A nanobody against the kinase BSK1

A glutamine on a helix of the plant serine/threonine-protein kinase BSK1 meets three consecutive backbone positions of the nanobody studied here. The structures and effects that follow come from computational prediction, and real binding may differ.

The target sequence is: MVSPTVHARRSLCYLLCDQPDAALQDAMQAQCVYPEWSTAFYMQSVALAKLEMHKDAADMLSEATGLEEKRQRGR

The starting nanobody is: DVQLVESGGGLVQPGGSLRLSCAYSGSIRFIMNVDWYRQAPGKERELVAGIEIRLYGGADSTNYADSVKGRFTISRDSAKNTVYLQMNSLKPEDTAVYYCNAEIFKRPRIQNYWGQGTQVTVSS

Modelled complex:
């Protein structure tokens, strides 16, 4: 079982290497491991934007900010 | 909209082999993980083996419960949308209903789907 930070780091590496499809997959895997981890959603948003899927990117960004607000209010 | 169908279970002698199949169909574009679980009567469902499916970049990754390492092998045939569990050197302790689970990404959520299970009985 791979930690979500391993997936997040690999996703970033794929983005830096201009492989947004692979980056998206690792960001999605991070969400599979830790479903309420806002970072996984932010990384999907970035990868989706690189793939020019702007509506989908905005949707994931909205989900990420919602998770952050929920956590700040104390769960 | 998503179906998982397990097959290949049956009765086998100790030391024997079986190959289980999990065929997935429907809205499966972003299938992320397929896992085999098992549940013996009176016991909790436990993870047996899993495969991380790589749609982009890299190769599939596999993992196994300690109790089956070296005896079971999980694999995938992407052309057939099927994941296999090859079970060798079977023991009576492997007797259980085996379930396939798939984690499929349907943005923004991860959905879990389960098959109905296939019985494996290892007995003299």
């Amino acid at each position: 079982m791979v930690s979500p930070t391993v997936h997040a780091r690999r996703s970033l590496c794929y983005l830096l290497c201009d492989q947004p499809d692979a980056a998206l997959q690792d960001a999605m895997q991070a969400q599979c491991v830790y479903p309420e981890w806002s970072t996984a959603f932010y990384m999907q948003s970035v990868a989706l934007a690189k793939l020019e899927m702007h509506k989908d990117a905005a949707d994931m960004l909205s989900e990420a900010t919602g998770l952050e607000e929920k956590r700040q209010r104390g769960r | 909209d998503v179906q998982l169908v397990e097959s290949g279970g049956g009765l086998v002698q100790p030391g024997g082999s079986l190959r289980l199949s999990c065929a997935y169909s429907g809205s499966i574009r972003f299938i992320m993980n397929v896992d085999w679980y098992r549940q013996a009567p009176g016991k909790e469902r436990e993870l047996v083996a899993g495969i991380e499916i790589r749609l982009y970049g890299g190769a599939d990754s596999t993992n196994y419960a300690d109790s089956v390492k070296g005896r079971f092998t999980i694999s995938r045939d992407s052309a057939k949308n099927t994941v296999y569990l090859q079970m060798n050197s079977l023991k009576p302790e492997d007797t259980a209903v085996y379930y396939c689970n798939a984690e499929i990404f349907k943005r923004p959520r991860i959905q879990n789907y389960w098959g109905q299970g296939t019985q494996v009985t290892v007995s003299s």

Numbering runs sequentially along each chain, with no antibody scheme. That glutamine is the target's Q25, hydrogen bonded to the backbone of I53, L55 and Y56 in the binder's CDR2. CDR1 lies over target M28, Q29 and C32, and CDR3 reaches target Q31, Q44, D56, M60 and E63. Each variant is compared with the parent, the best design so far, and its substitution is kept only if it improves on that parent.

Does R54E leave the binder's predicted affinity intact? No, predicted affinity drops. In CDR2, R54 packs against target Q25 and forms a salt bridge with D26, despite lying near the positive R10. Glutamate reverses this, pairing with R10 and sitting near the negative D26, while binder Y56 loses its hydrogen bond to Q25. The two salt bridges do not seem interchangeable.

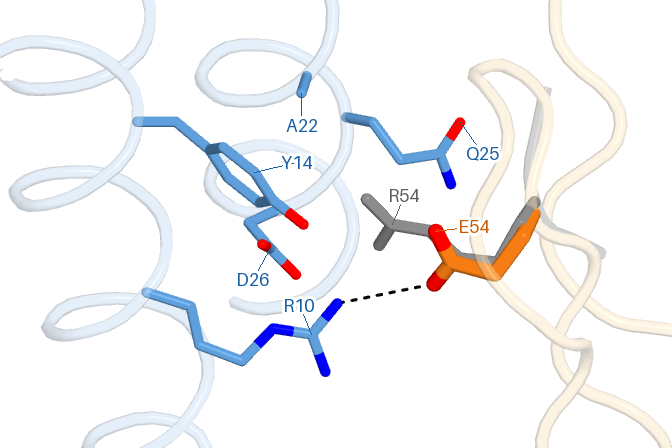
R54E is shown by target R10, Q25 and D26, with the old side chain gray, the new one orange and target residues blue. Throughout, dashed lines are the polar contacts of just the one model drawn; the text goes by what most predictions agree on, which may be fewer bonds.

Does R107L make this a weaker binder in the model? Yes, it is predicted to be weaker. R107 in CDR3 rests on target D56 and M60 and forms a salt bridge with D56. Leucine keeps the packing and adds D59, but cannot pair with an acid. The pose shifts, and although binder R29 picks up D56, binder M32 and N33 lose their hydrogen bonds to target Q29. This acidic patch probably prefers a positive partner at 107.

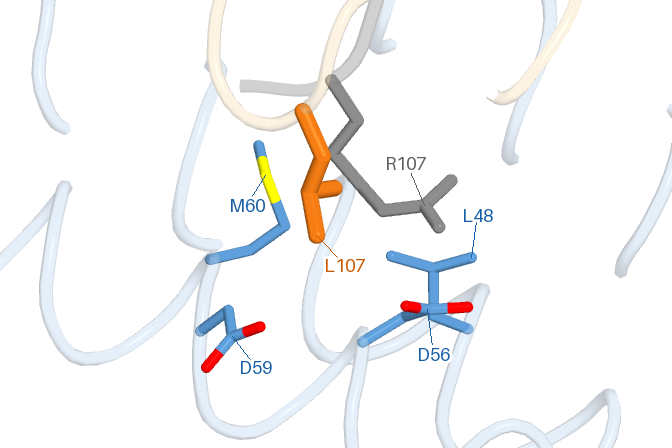
R107L is shown with target D56, D59 and M60.

Is predicted binding preserved in the R54G variant? No, it is greatly reduced. Glycine removes the side chain that reaches target Q25 and D26, and the model finds no convincing placement for the binder. Added loop flexibility may compound the loss.

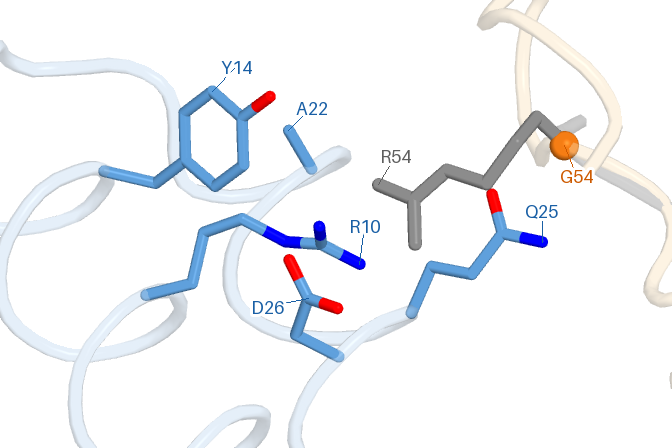
R54G is laid onto the parent's pose near target R10, Q25 and D26.

Can I order Y56G without expecting to lose binding? No, binding is predicted to fall sharply. The binder's Y56 covers target D21 and A22 while its backbone bonds to Q25. Glycine has no ring to cover that helix surface, which may be why no reliable pose emerges.

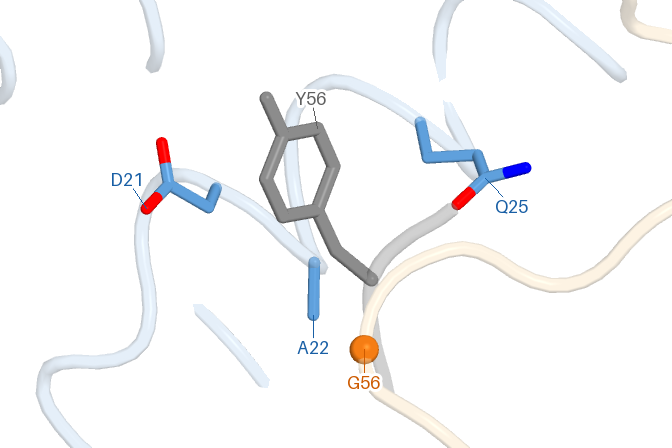
Y56G is overlaid on the parent's pose beside target D21, A22 and Q25.

Real talk, is I110F bad news for predicted binding? Yes, binding suffers in the model. I110 in CDR3 nestles against target Q31 and C32. Phenylalanine is also hydrophobic, but its ring may be too bulky here, though the pose is too uncertain to confirm that.

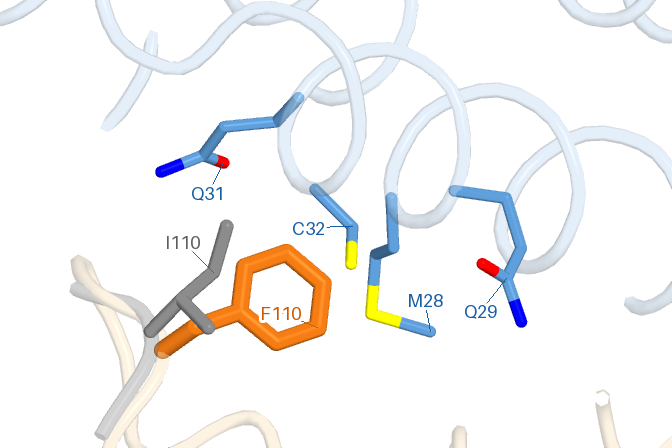
I110F is shown with target Q31 and C32.

Does computed affinity stay intact with R54S? No, it drops. Serine can hydrogen bond, but it is short and uncharged, so it is unlikely to replace arginine's salt bridge to target D26. The binder's position becomes uncertain.

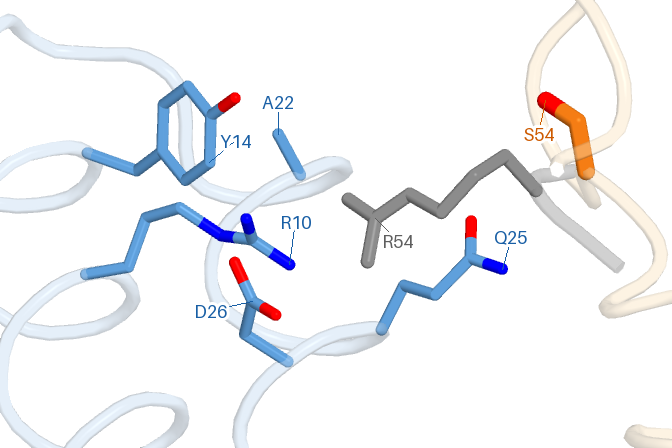
R54S is shown near target R10, Q25 and D26.

Is R54K expected to make a weaker binder? Yes, a much weaker one. Lysine keeps the positive charge that faces target D26, yet the complex cannot be modelled with confidence. Charge alone appears insufficient, and arginine's flat guanidinium group, with its several hydrogen bond donors, may matter.

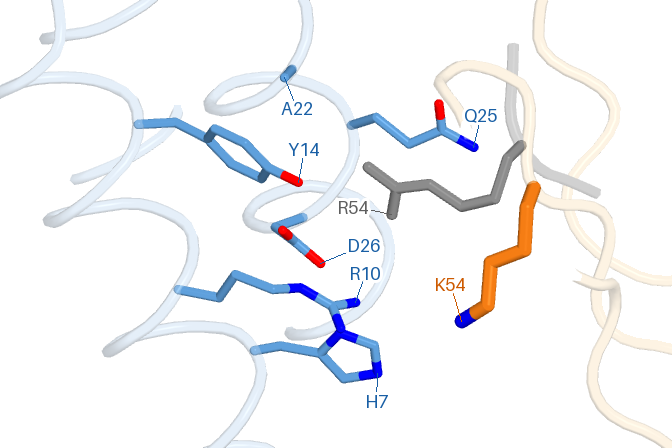
R54K is shown among target H7, R10, Q25 and D26.

Is modelled binding preserved in the E52Y variant? No, it is heavily reduced. E52 in CDR2 lies against target Q29. A large aromatic ring could crowd this polar spot, but without a trustworthy pose that remains a guess.

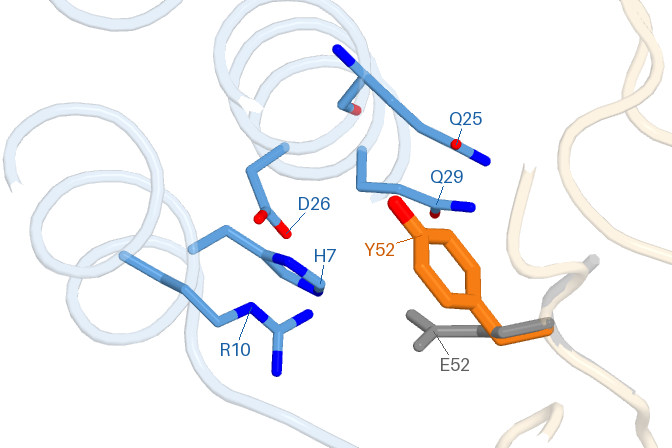
E52Y is placed on the parent's pose near target Q25, D26 and Q29.

Can I order R54D without worrying about predicted binding? No, a large loss is expected. Aspartate puts a short acid where arginine pairs with target D26, and no dependable pose results. It fares worse than glutamate, perhaps because it cannot reach target R10 to compensate.

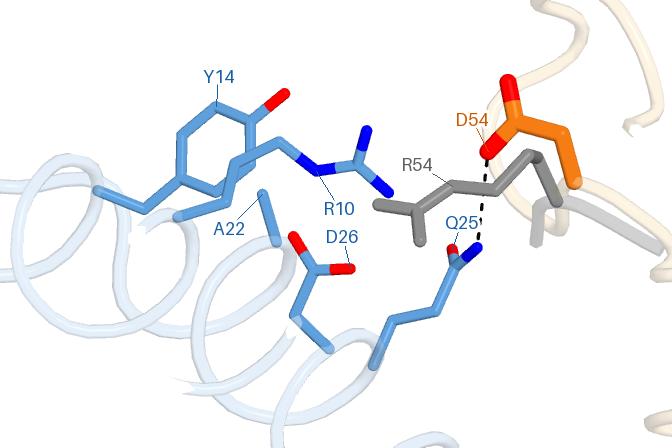
R54D is shown with target R10, Q25 and D26.

Is F30L bad news for binding in the model? No, the prediction is about neutral. Leucine in CDR1 packs on target M28 as phenylalanine does, suggesting that the ring is dispensable. Elsewhere, binder G57 gains a backbone hydrogen bond to target Y14, while binder E52 nears the like-charged D26. The parent keeps F30.

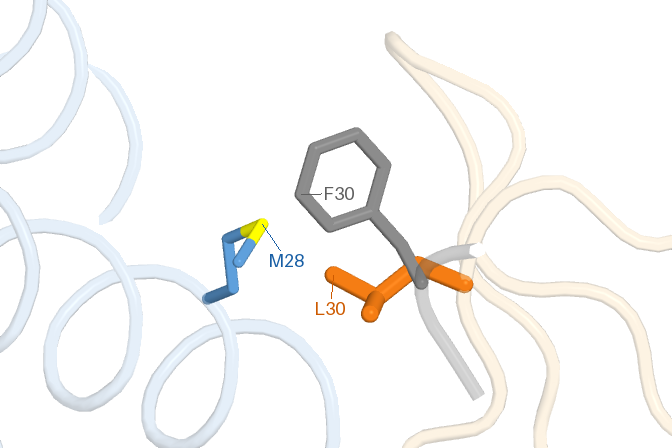
F30L is shown against target M28.

Does M32L leave the predicted affinity intact? Predicted affinity actually increases. The binder's M32 in CDR1 packs on target M28, Q29 and C32. Leucine gives up the Q29 packing but keeps the other two, along with the backbone hydrogen bond to Q29. In CDR3, E103 gains contact with target C32, and F105 trades target Q31 and Q44 for M60. A less flexible hydrophobic side chain may seat better here, though the contacts give no clear explanation. This variant becomes the parent.

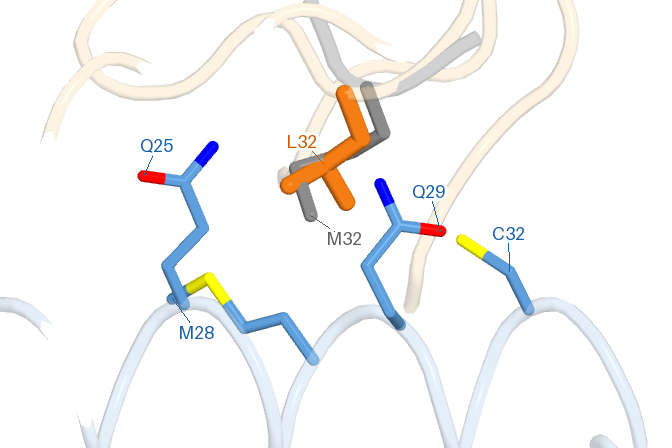
M32L is shown with target M28, Q29 and C32.

Does F105R make this a weaker binder in the model? No, it is predicted to be stronger. In the parent, F105 of CDR3 lies on target M28 and M60. Arginine retains M28 and adds a hydrogen bond to Q44 and a salt bridge with target D56. Binder P108 gains a backbone bond to Q31, while binder R109 loses its hold on P35 and F41. Arginine probably suits this mixed surface because its stem packs while its tip reaches polar partners. The new parent carries both M32L and F105R.

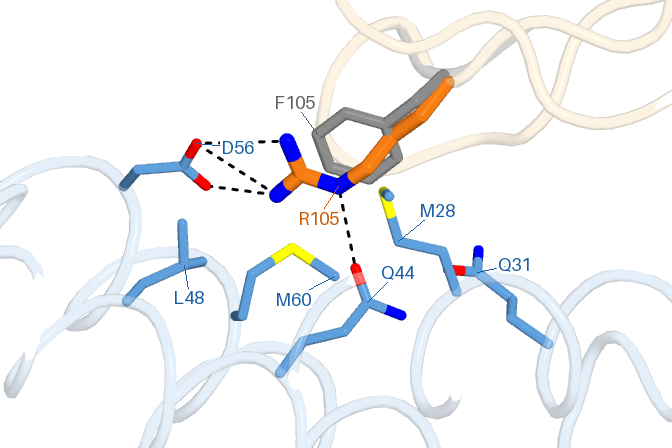
F105R is shown among target M28, Q44, D56 and M60.

Is predicted binding preserved in the L55P variant? No, it falls steeply. The binder's L55 hydrogen bonds to target Q25 through its backbone. Proline lacks an amide hydrogen and restricts the loop's shape, and either could explain why the model settles on no clear pose.

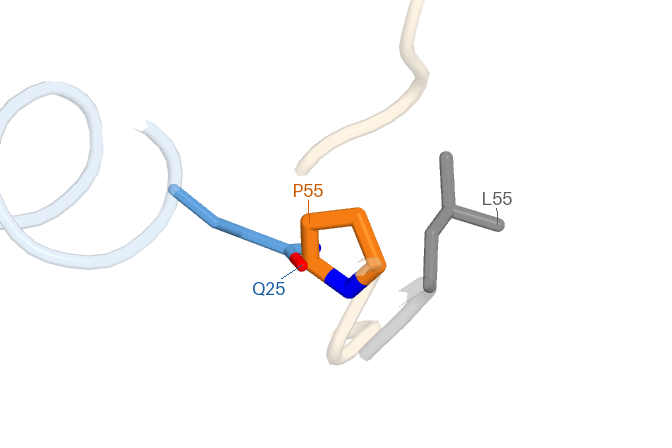
L55P is superimposed on the parent's pose at target Q25.

Can I order Y56Q and expect binding to hold? No, binding is predicted to drop a long way. Glutamine still touches target A22 but loses tyrosine's contact with D21 and the backbone bond to Q25. Binder G57 also loses the bond it makes to target Y14 in this parent. A slim polar side chain seems unable to brace the loop as the ring does.

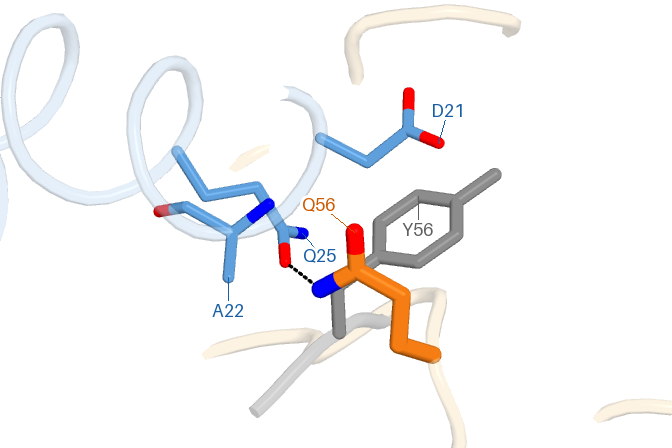
Y56Q is shown with target D21, A22 and Q25.

Real talk, is Y56V bad news for computed binding? Yes, it suffers badly in the prediction. Valine keeps contact with target D21 and A22, but the backbone bond to Q25 disappears, and a new salt bridge from binder R109 to target E63 does not make up for it. Taken with glycine and glutamine, this suggests that tyrosine's size and shape position the backbone.

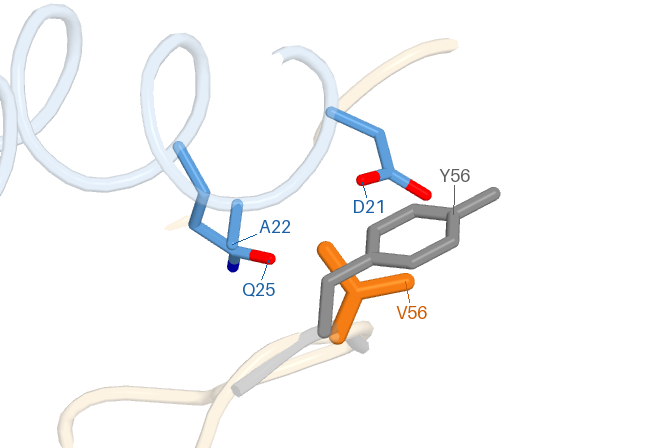
Y56V is shown beside target D21, A22 and Q25.

Does R54N leave the modelled affinity intact? No, it drops greatly. Asparagine only grazes target Q25 and loses the salt bridge with D26. Binder Y56 and G57 also lose their backbone bonds to target Q25 and Y14, so arginine may help hold the whole loop in place.

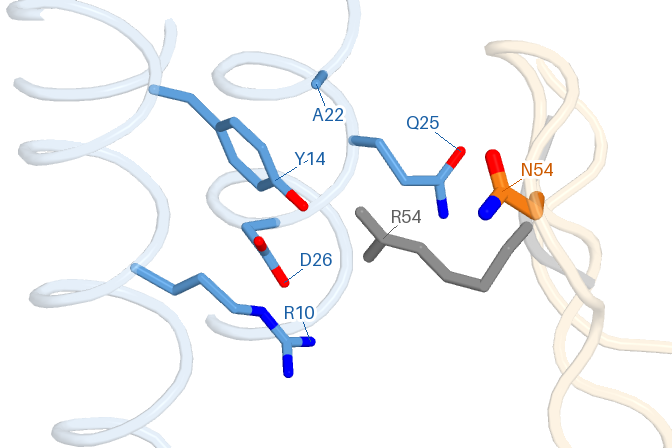
R54N is shown with target Y14, Q25 and D26.

The best design overall combines M32L and F105R. It is predicted to bind far better than the start, with moderate confidence in its interface.

Its sequence is: DVQLVESGGGLVQPGGSLRLSCAYSGSIRFILNVDWYRQAPGKERELVAGIEIRLYGGADSTNYADSVKGRFTISRDSAKNTVYLQMNSLKPEDTAVYYCNAEIRKRPRIQNYWGQGTQVTVSS

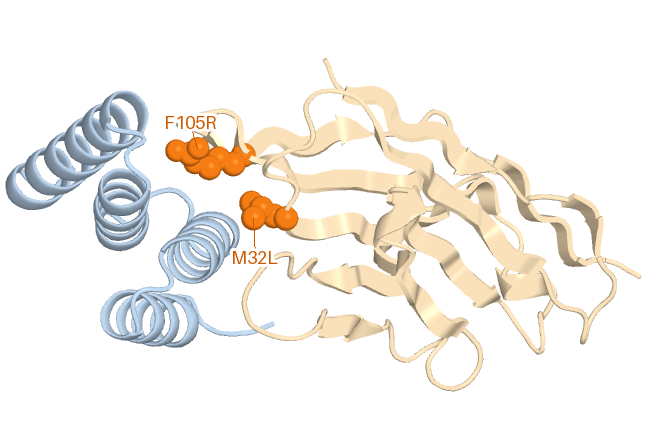
The final complex has the target in pale blue, the binder in pale orange and the side chains that differ from the start as orange spheres.

What does this target want from a binder? The predictions favor a CDR2 whose backbone bonds to target Q25, supported by arginine at binder position 54 against target D26 and tyrosine at 56 over target D21 and A22. Every replacement tried at those two positions is predicted to weaken binding, even lysine at 54. Around target M28 and C32, they favor hydrophobic side chains on the binder: leucine at 32, isoleucine at 110, and phenylalanine or leucine at 30. In CDR3 they favor arginines at 105 and 107, facing the target's Q44 and its acidic D56 and D59. They disfavor proline at binder position 55, tyrosine at 52, phenylalanine at 110 and leucine in place of the charge at 107.